# Mutating a minibinder against a SnoaL-like protein

The target is a SnoaL-like domain-containing protein from Sphingomonadaceae, possibly a single domain of it.

Target sequence: MDLEKRALAADLLHEFCWRADSGAGTGIAELFTDDATVATPHFRLAGREQIDAWFSERAKPGERTVRHLLSNLRFDEREDGTMEVTAYSMVTILLPTGEAARVAVGTSTDELVFEGGRALFARRQLDIAFEGRLPVDGGAA

Starting binder: SKRKRMVYAKIIIQRLVYEPRIYQEAGNRSDEELEKLNDELLEKLKKVKSLEEALKVLREVLSNVSKEELKKYEEHLIDIYRRAQ

The predicted pose of the binder on its target:
Amino acid sequence: MDLEKRALAADLLHEFCWRADSGAGTGIAELFTDDATVATPHFRLAGREQIDAWFSERAKPGERTVRHLLSNLRFDEREDGTMEVTAYSMVTILLPTGEAARVAVGTSTDELVFEGGRALFARRQLDIAFEGRLPVDGGAA
Amino acid sequence: SKRKRMVYAKIIIQRLVYEPRIYQEAGNRSDEELEKLNDELLEKLKKVKSLEEALKVLREVLSNVSKEELKKYEEHLIDIYRRAQ
Repeated sequence: MDLEKRALAADLLHEFCWRADSGAGTGIAELFTDDATVATPHFRLAGREQIDAWFSERAKPGERTVRHLLSNLRFDEREDGTMEVTAYSMVTILLPTGEAARVAVGTSTDELVFEGGRALFARRQLDIAFEGRLPVDGGAA
Repeated sequence: SKRKRMVYAKIIIQRLVYEPRIYQEAGNRSDEELEKLNDELLEKLKKVKSLEEALKVLREVLSNVSKEELKKYEEHLIDIYRRAQ
């Protein structure tokens, strides 16, 4: 197992979460290859342009609180030098007017390529185990 | 480019409609209803070739929001469309 690739892979997954949550989506598309795909039960994106449109600040006005939490990462380096990373994910989203956060818990499966000392997403797949609501007390609302 | 502007407009519409459905789904609509609405939206968006057509689709799928809220979404779509190059 290539420990440098593993470190780059973990950093990539964490950087996506940071940009999505604290960075308002700025620069998320740069973490992907040109032809990358994203798939969840709720939407599919094909190519860097759709990914940029979906995650950028251009997508929706308003302030929401989003947190992507990942754990239990598993790394599988392939014979062709790519890597599959699986993780448990918990994504919470609270709208400014919301009394409860939307929660999705599931498993992500990511295909990564390595170029110029960086890891990039070639494919992201989210399989949702369950969704629900998390009541919030004394939150931003 | 005009092609890039249309890609952004369609994805923005899908995201806006998708997010209200996610946050309103508890008690309002079944998963089957949401999947059907999403499929219908995607078919409509395939035929959109102009900003005016995109705004028409936006108004149709957000028909249950107030006029004030709809105007905000329309302005946001127009702004993103004009800024996407």

All structures and binding changes here are computed predictions, not experimental observations.

## Leucine 16 to serine

Q: Does changing the binder's leucine 16 to serine weaken binding?

A: No, it is predicted to strengthen it, and this candidate becomes the current lead. Neither side chain holds a steady target contact, so the effect is probably indirect. The backbone of binder Ile22 gains a hydrogen bond to target Arg102, while binder Gln14 loses its packing against target Trp54.

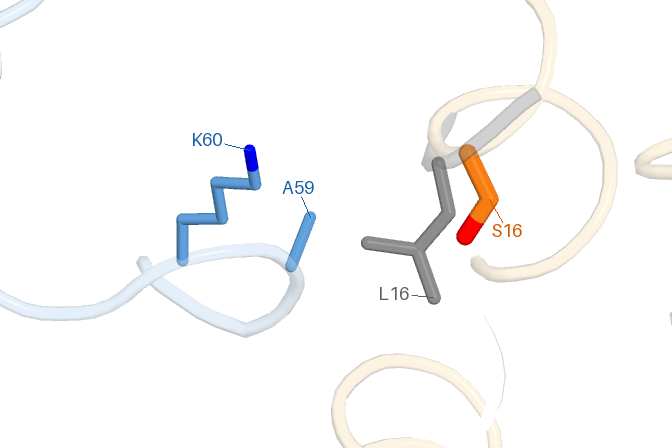
Leucine 16 to serine near target Ala59 and Lys60, with the old side chain gray, the new one orange and target residues blue. Here and below, any dashes link polar atoms that lie close in one sampled model; the text follows the consensus of the predictions, so the two can differ.

## Tyrosine 23 to valine

Q: Should tyrosine 23 to valine go into the affinity-maturation round?

A: No; it seems to undermine predicted binding severely, leaving no reliable pose. The tyrosine lies against target Ile93, Leu95 and Arg102 and hydrogen-bonds to the backbone of the first two. Valine, short and without a hydroxyl, presumably cannot do either job.

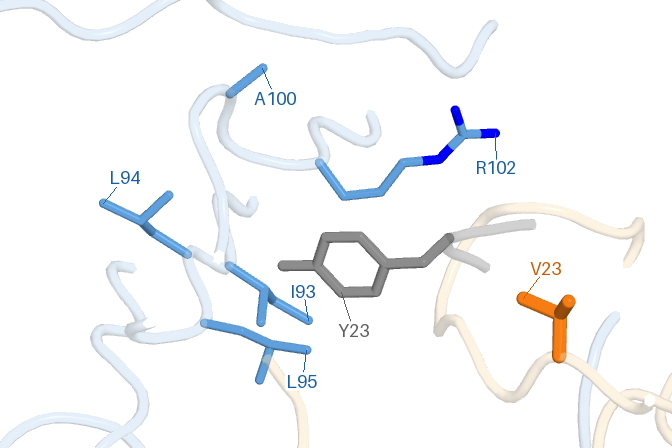
Tyrosine 23 to valine, overlaid on the earlier pose, with target Ile93, Leu95 and Arg102.

## Isoleucine 11 to leucine

Q: Would you keep the isoleucine 11 to leucine variant or drop it?

A: Drop it; predicted binding suffers badly. Both isomers touch target Gln50 and Ala53, but leucine misses Trp54, and the salt bridge from binder Arg3 to target Glu49 also disappears. Branching, and not just hydrophobicity, appears to matter here.

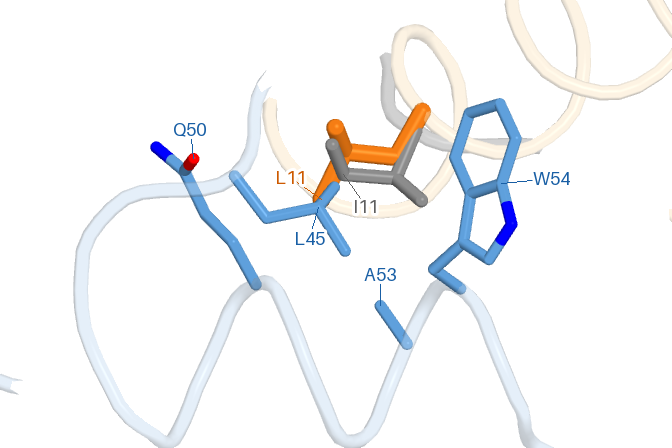
Isoleucine 11 to leucine beside target Gln50, Ala53 and Trp54.

## Arginine 15 to tyrosine, tyrosine 23 to valine

Q: Does pairing arginine 15 to tyrosine with tyrosine 23 to valine weaken binding?

A: Yes, greatly, according to the prediction, which finds no dependable placement. Valine 23 does that alone, so this candidate says little about tyrosine 15.

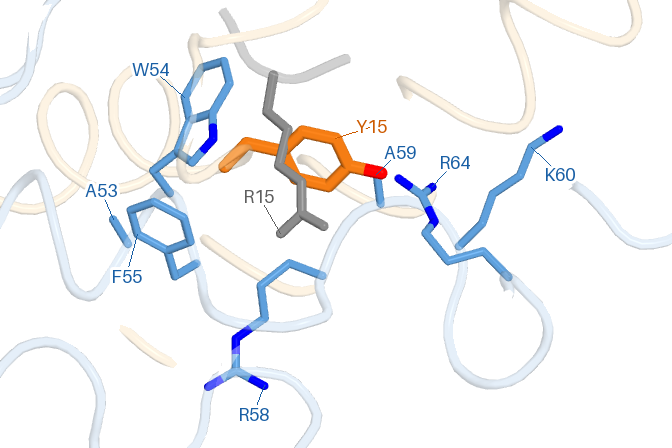
Arginine 15 to tyrosine, overlaid on the earlier pose, near target Trp54, Arg58 and Arg64.

## Arginine 15 to asparagine

Q: Should arginine 15 to asparagine go into the maturation round?

A: No; it is expected to undermine binding heavily, and the pose becomes uncertain. The arginine sits close to the like-charged target Arg64, but it also rests on target Trp54 and hydrogen-bonds to its backbone. Removing the charge may not make up for having a shorter side chain.

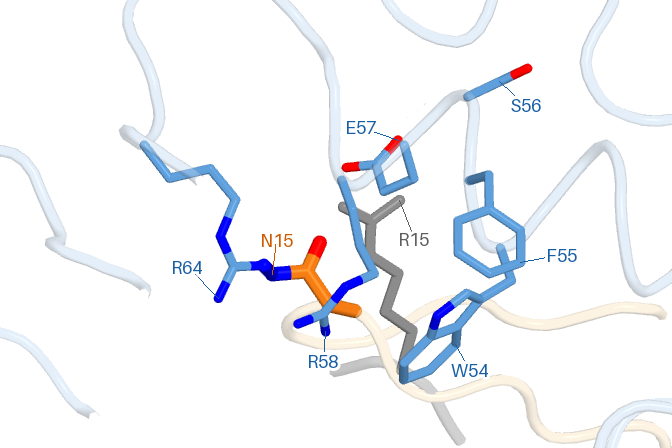
Arginine 15 to asparagine near target Trp54 and Arg64.

## Tyrosine 8 to leucine

Q: Would you keep or drop tyrosine 8 to leucine?

A: Drop it; modelled binding suffers. Tyrosine hydrogen-bonds to target Asp52 and covers Asp52 and Ala53. Leucine leans on target Glu49 and Gln50 instead, and the binder shifts. A purely hydrophobic side chain may suit this acidic patch poorly.

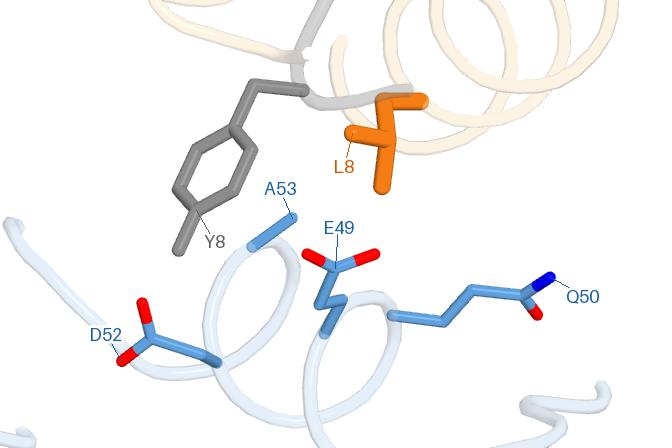
Tyrosine 8 to leucine with target Glu49, Gln50, Asp52 and Ala53.

## Arginine 15 to tyrosine, lysine 49 to proline

Q: Do arginine 15 to tyrosine and lysine 49 to proline together weaken binding?

A: Yes, predicted binding falls sharply, and no trustworthy pose emerges. Binder Lys49 lies in a loop without steady target contact. Proline could distort that loop, but the two mutations cannot be separated here.

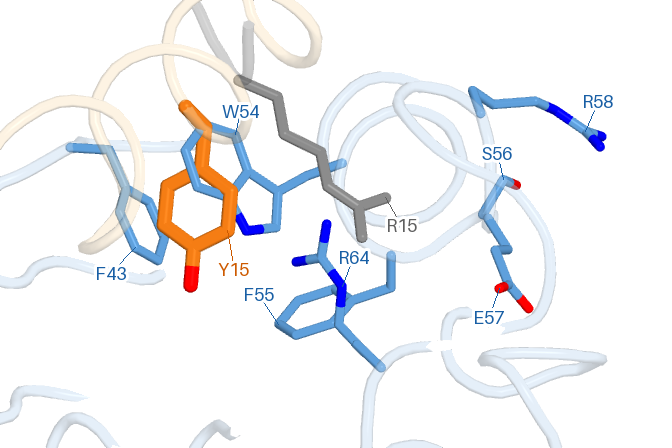
Arginine 15 to tyrosine, superposed on the earlier pose, with target Trp54, Glu57 and Arg64.

## Lysine 4 to arginine

Q: Should lysine 4 to arginine go forward for maturation?

A: No; it seems to damage computed binding severely, and the binder cannot be placed with confidence. The lysine only grazes target Glu49 and arginine keeps its charge, so the contacts do not explain this.

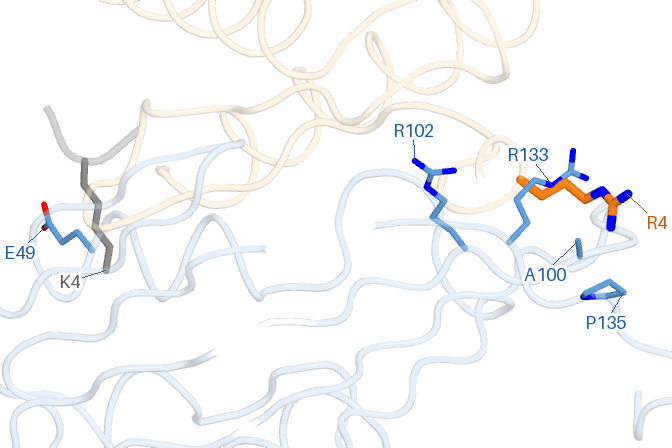
Lysine 4 to arginine, overlaid on the earlier pose, with target Glu49 among the residues drawn.

## Glutamine 14 to alanine

Q: Would you keep the glutamine 14 to alanine variant?

A: Drop it; predicted binding suffers greatly. Glutamine brushes target Arg44 and Trp54, alanine only Trp54. Farther along, binder Ile22 loses its hydrogen bond to target Arg102 and binder Tyr23 its packing on target Leu95. Glutamine may help seat the helix, though its light contacts hardly explain so large a loss.

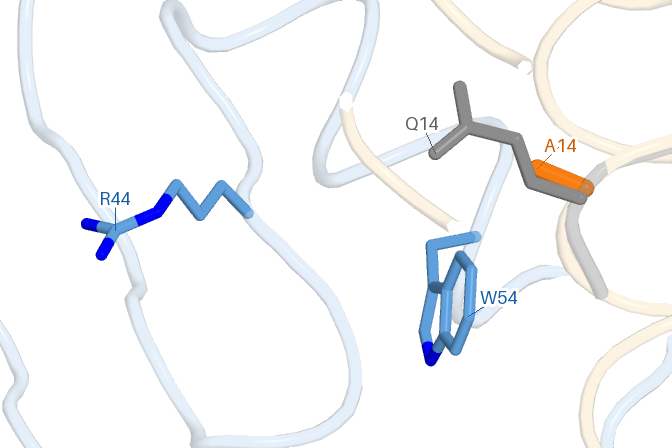
Glutamine 14 to alanine near target Arg44 and Trp54.

## Isoleucine 12 to alanine, arginine 15 to tyrosine

Q: Does combining isoleucine 12 to alanine with arginine 15 to tyrosine weaken binding?

A: No, the pair is predicted to strengthen it, and both mutations join serine 16 in the current lead. Tyr15 spreads across target Trp54, Glu57 and Arg58 and hydrogen-bonds to Arg64, replacing a like-charge encounter. Position 12 trades a faint touch on target Ala53 for one on Glu57. Alanine may make room for the ring, but neither mutation can be credited alone.

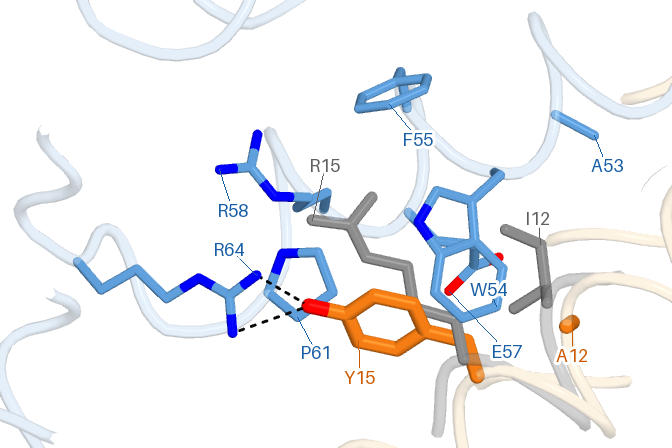
Isoleucine 12 to alanine and arginine 15 to tyrosine, with target Trp54, Glu57, Arg58 and Arg64.

## Tyrosine 15 to asparagine

Q: Should tyrosine 15 to asparagine enter the maturation round?

A: No; it seems to undermine predicted binding. Asparagine still touches target Trp54 and Glu57, and hydrogen-bonds to Arg58 and the Trp54 backbone. However, it loses the bond to Arg64 and the packing on Arg58, suggesting that the ring's breadth and reach count for more.

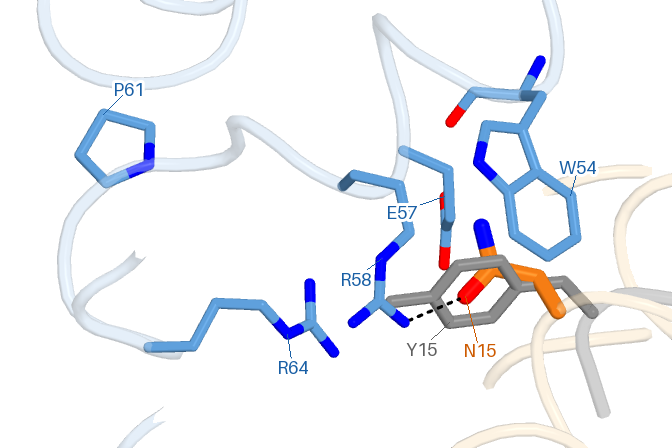
Tyrosine 15 to asparagine among target Trp54, Glu57, Arg58 and Arg64.

## Arginine 3 to tryptophan

Q: Would you keep or drop arginine 3 to tryptophan?

A: Drop it; computed binding suffers badly. A salt bridge with target Glu49 becomes simple packing. An indole cannot balance the carboxylate's charge, which probably loosens this end of the binder's first helix.

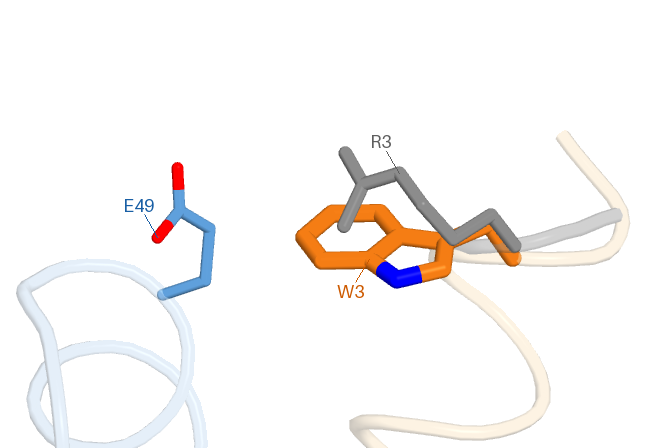
Arginine 3 to tryptophan beside target Glu49.

## Glutamate 19 to aspartate, arginine 21 to glutamate

Q: Do glutamate 19 to aspartate and arginine 21 to glutamate weaken binding?

A: Yes, the predicted loss is large. The shorter acid at 19 gives up the salt bridge to target Arg64, position 21 loses its light touch on target His42, and the pose moves. Either mutation could be responsible.

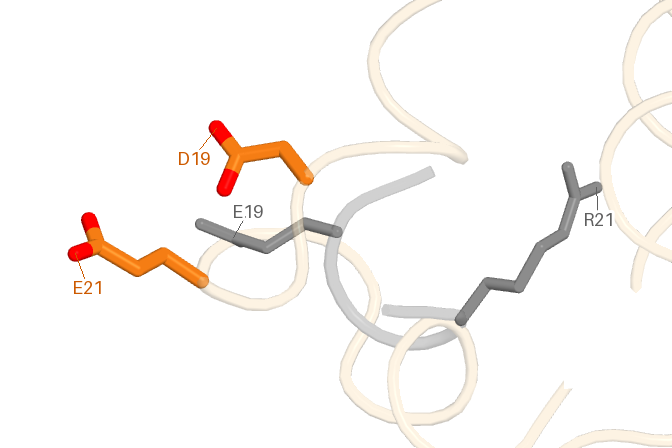
Glutamate 19 to aspartate and arginine 21 to glutamate, with the old binder laid onto the new pose and no target residue close enough to draw.

## Tyrosine 8 to arginine

Q: Should tyrosine 8 to arginine go into the affinity-maturation round?

A: Yes; it seems to boost predicted binding, and it enters the current lead. Arginine keeps the packing on target Ala53 but loses the hydrogen bond to Asp52, and binder Glu19 loses its salt bridge to target Arg64. The contacts do not explain the gain, although a positive charge may suit the nearby acids.

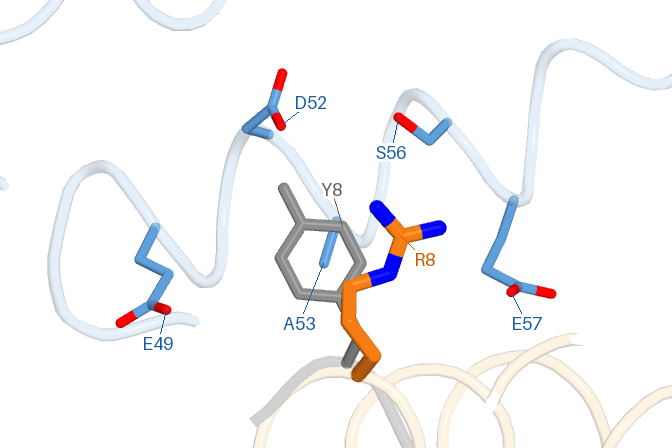
Tyrosine 8 to arginine near target Glu49, Asp52, Ala53 and Glu57.

## Lysine 4 to glutamine, isoleucine 22 to leucine

Q: Would you keep a variant with lysine 4 to glutamine and isoleucine 22 to leucine?

A: Drop it; modelled binding suffers. Position 4 still skims target Glu49, now without a charge. Leu22 packs against target Ile93 instead of Arg102, which its backbone now hydrogen-bonds, and binder Tyr23 leaves target Pro96. The loss cannot be assigned to either mutation.

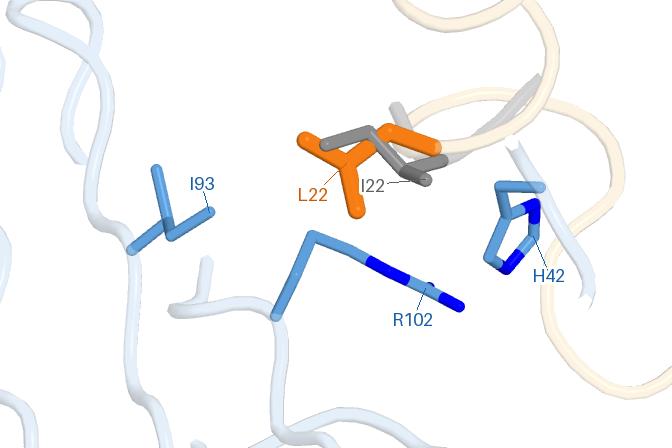
Isoleucine 22 to leucine with target His42, Ile93 and Arg102.

## Glutamate 19 to aspartate, aspartate 79 to glutamate

Q: Do glutamate 19 to aspartate and aspartate 79 to glutamate weaken binding?

A: Yes, drastically in the prediction, which settles on no clear pose. Binder Glu19 is now only in marginal contact with target Arg64, and binder Asp79 has no steady partner. Both candidates carrying aspartate 19 fare badly, but neither isolates it.

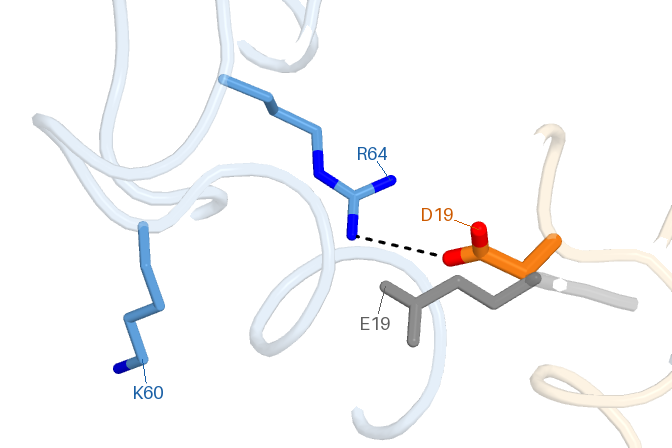
Glutamate 19 to aspartate near target Lys60 and Arg64.

## Tyrosine 15 to arginine

Q: Should tyrosine 15 to arginine go forward for maturation?

A: No; it is expected to undermine binding strongly. Arginine keeps target Trp54 but lets go of Glu57 and Arg58, and puts a positive charge beside Arg64 in place of a hydrogen bond. This reversal isolates the tyrosine's value when position 12 is alanine.

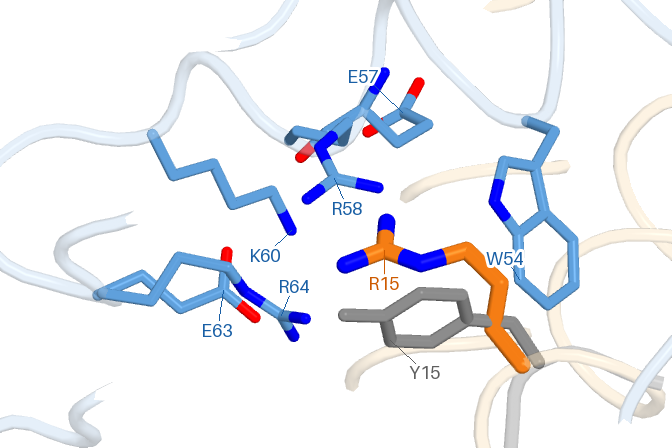
Tyrosine 15 to arginine with target Trp54, Glu57, Arg58 and Arg64.

## Alanine 12 to leucine

Q: Would you keep or drop alanine 12 to leucine?

A: Drop it; predicted binding suffers severely, with no convincing pose. Alanine fits against target Glu57, one helical turn from binder Tyr15. Isoleucine is tolerated here alongside arginine 15, so the space may be tight only once the ring is present.

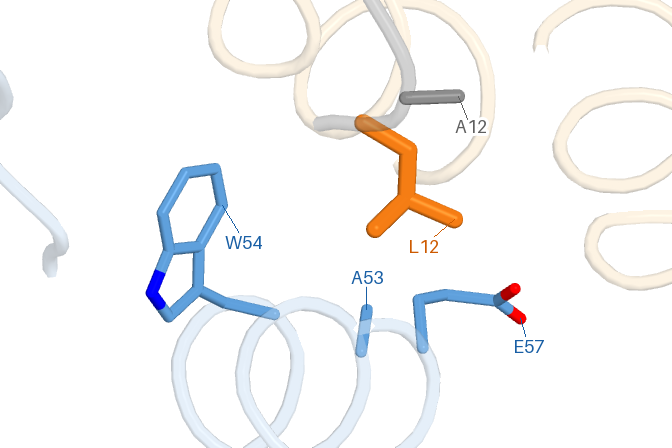
Alanine 12 to leucine near target Ala53, Trp54 and Glu57.

## Arginine 8 to tyrosine, tyrosine 18 to asparagine

Q: Do arginine 8 to tyrosine and tyrosine 18 to asparagine weaken binding?

A: Yes, by a wide predicted margin. Tyr8 regains its hydrogen bond to target Asp52, yet this undoes an earlier gain. Asn18 retains target His42 and Trp54 but loses Phe43. Removing a ring from this aromatic cluster probably adds to the cost.

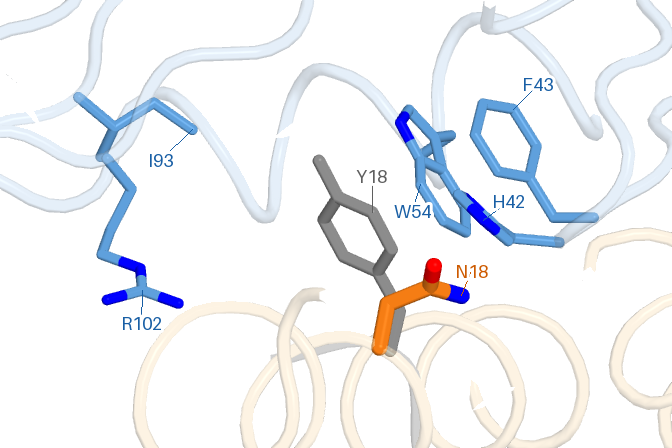
Tyrosine 18 to asparagine beside target His42, Phe43 and Trp54.

## The final design

The best design carries four mutations: tyrosine 8 to arginine, isoleucine 12 to alanine, arginine 15 to tyrosine and leucine 16 to serine. It is predicted to bind far better than the start, with a confidently modelled interface.

Final binder: SKRKRMVRAKIAIQYSVYEPRIYQEAGNRSDEELEKLNDELLEKLKKVKSLEEALKVLREVLSNVSKEELKKYEEHLIDIYRRAQ

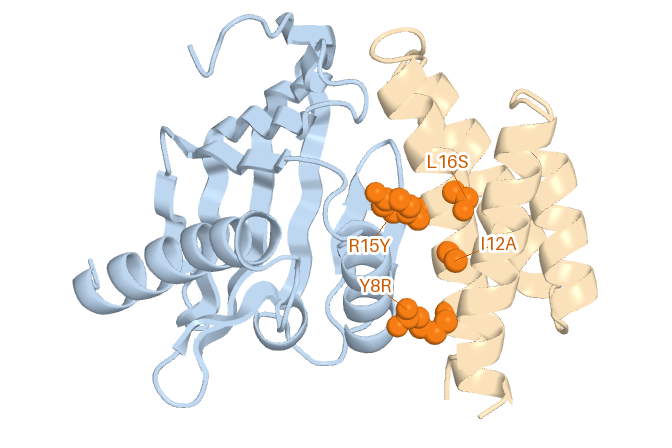
The final complex, with the target pale blue, the binder pale orange and side chains that differ from the start as orange spheres.

## What this target wants from a binder

The predictions favor a helix that covers target Trp54 with binder Ile11, Tyr15 and Tyr18. Position 11 prefers isoleucine to leucine. Position 15 does best with a neutral ring that can hydrogen-bond to target Arg64, paired with a small residue at 12. Tyr18 extends the packing to target His42 and Phe43.

At one end of this helix, the predictions favor arginines at 3 and 8, near target Glu49 and Asp52. At the other, they favor Tyr23 against target Leu95 and Pro96. The binder's second helix adds packing around target Pro41 and a salt bridge from its Asp39 to target Arg44.

They disfavor shrinking binder positions 15 or 23, enlarging 12 beside Tyr15, and putting a positive charge at 15. Binder Lys4, Gln14 and Ser16 also appear worth keeping, although their contacts do little to explain why.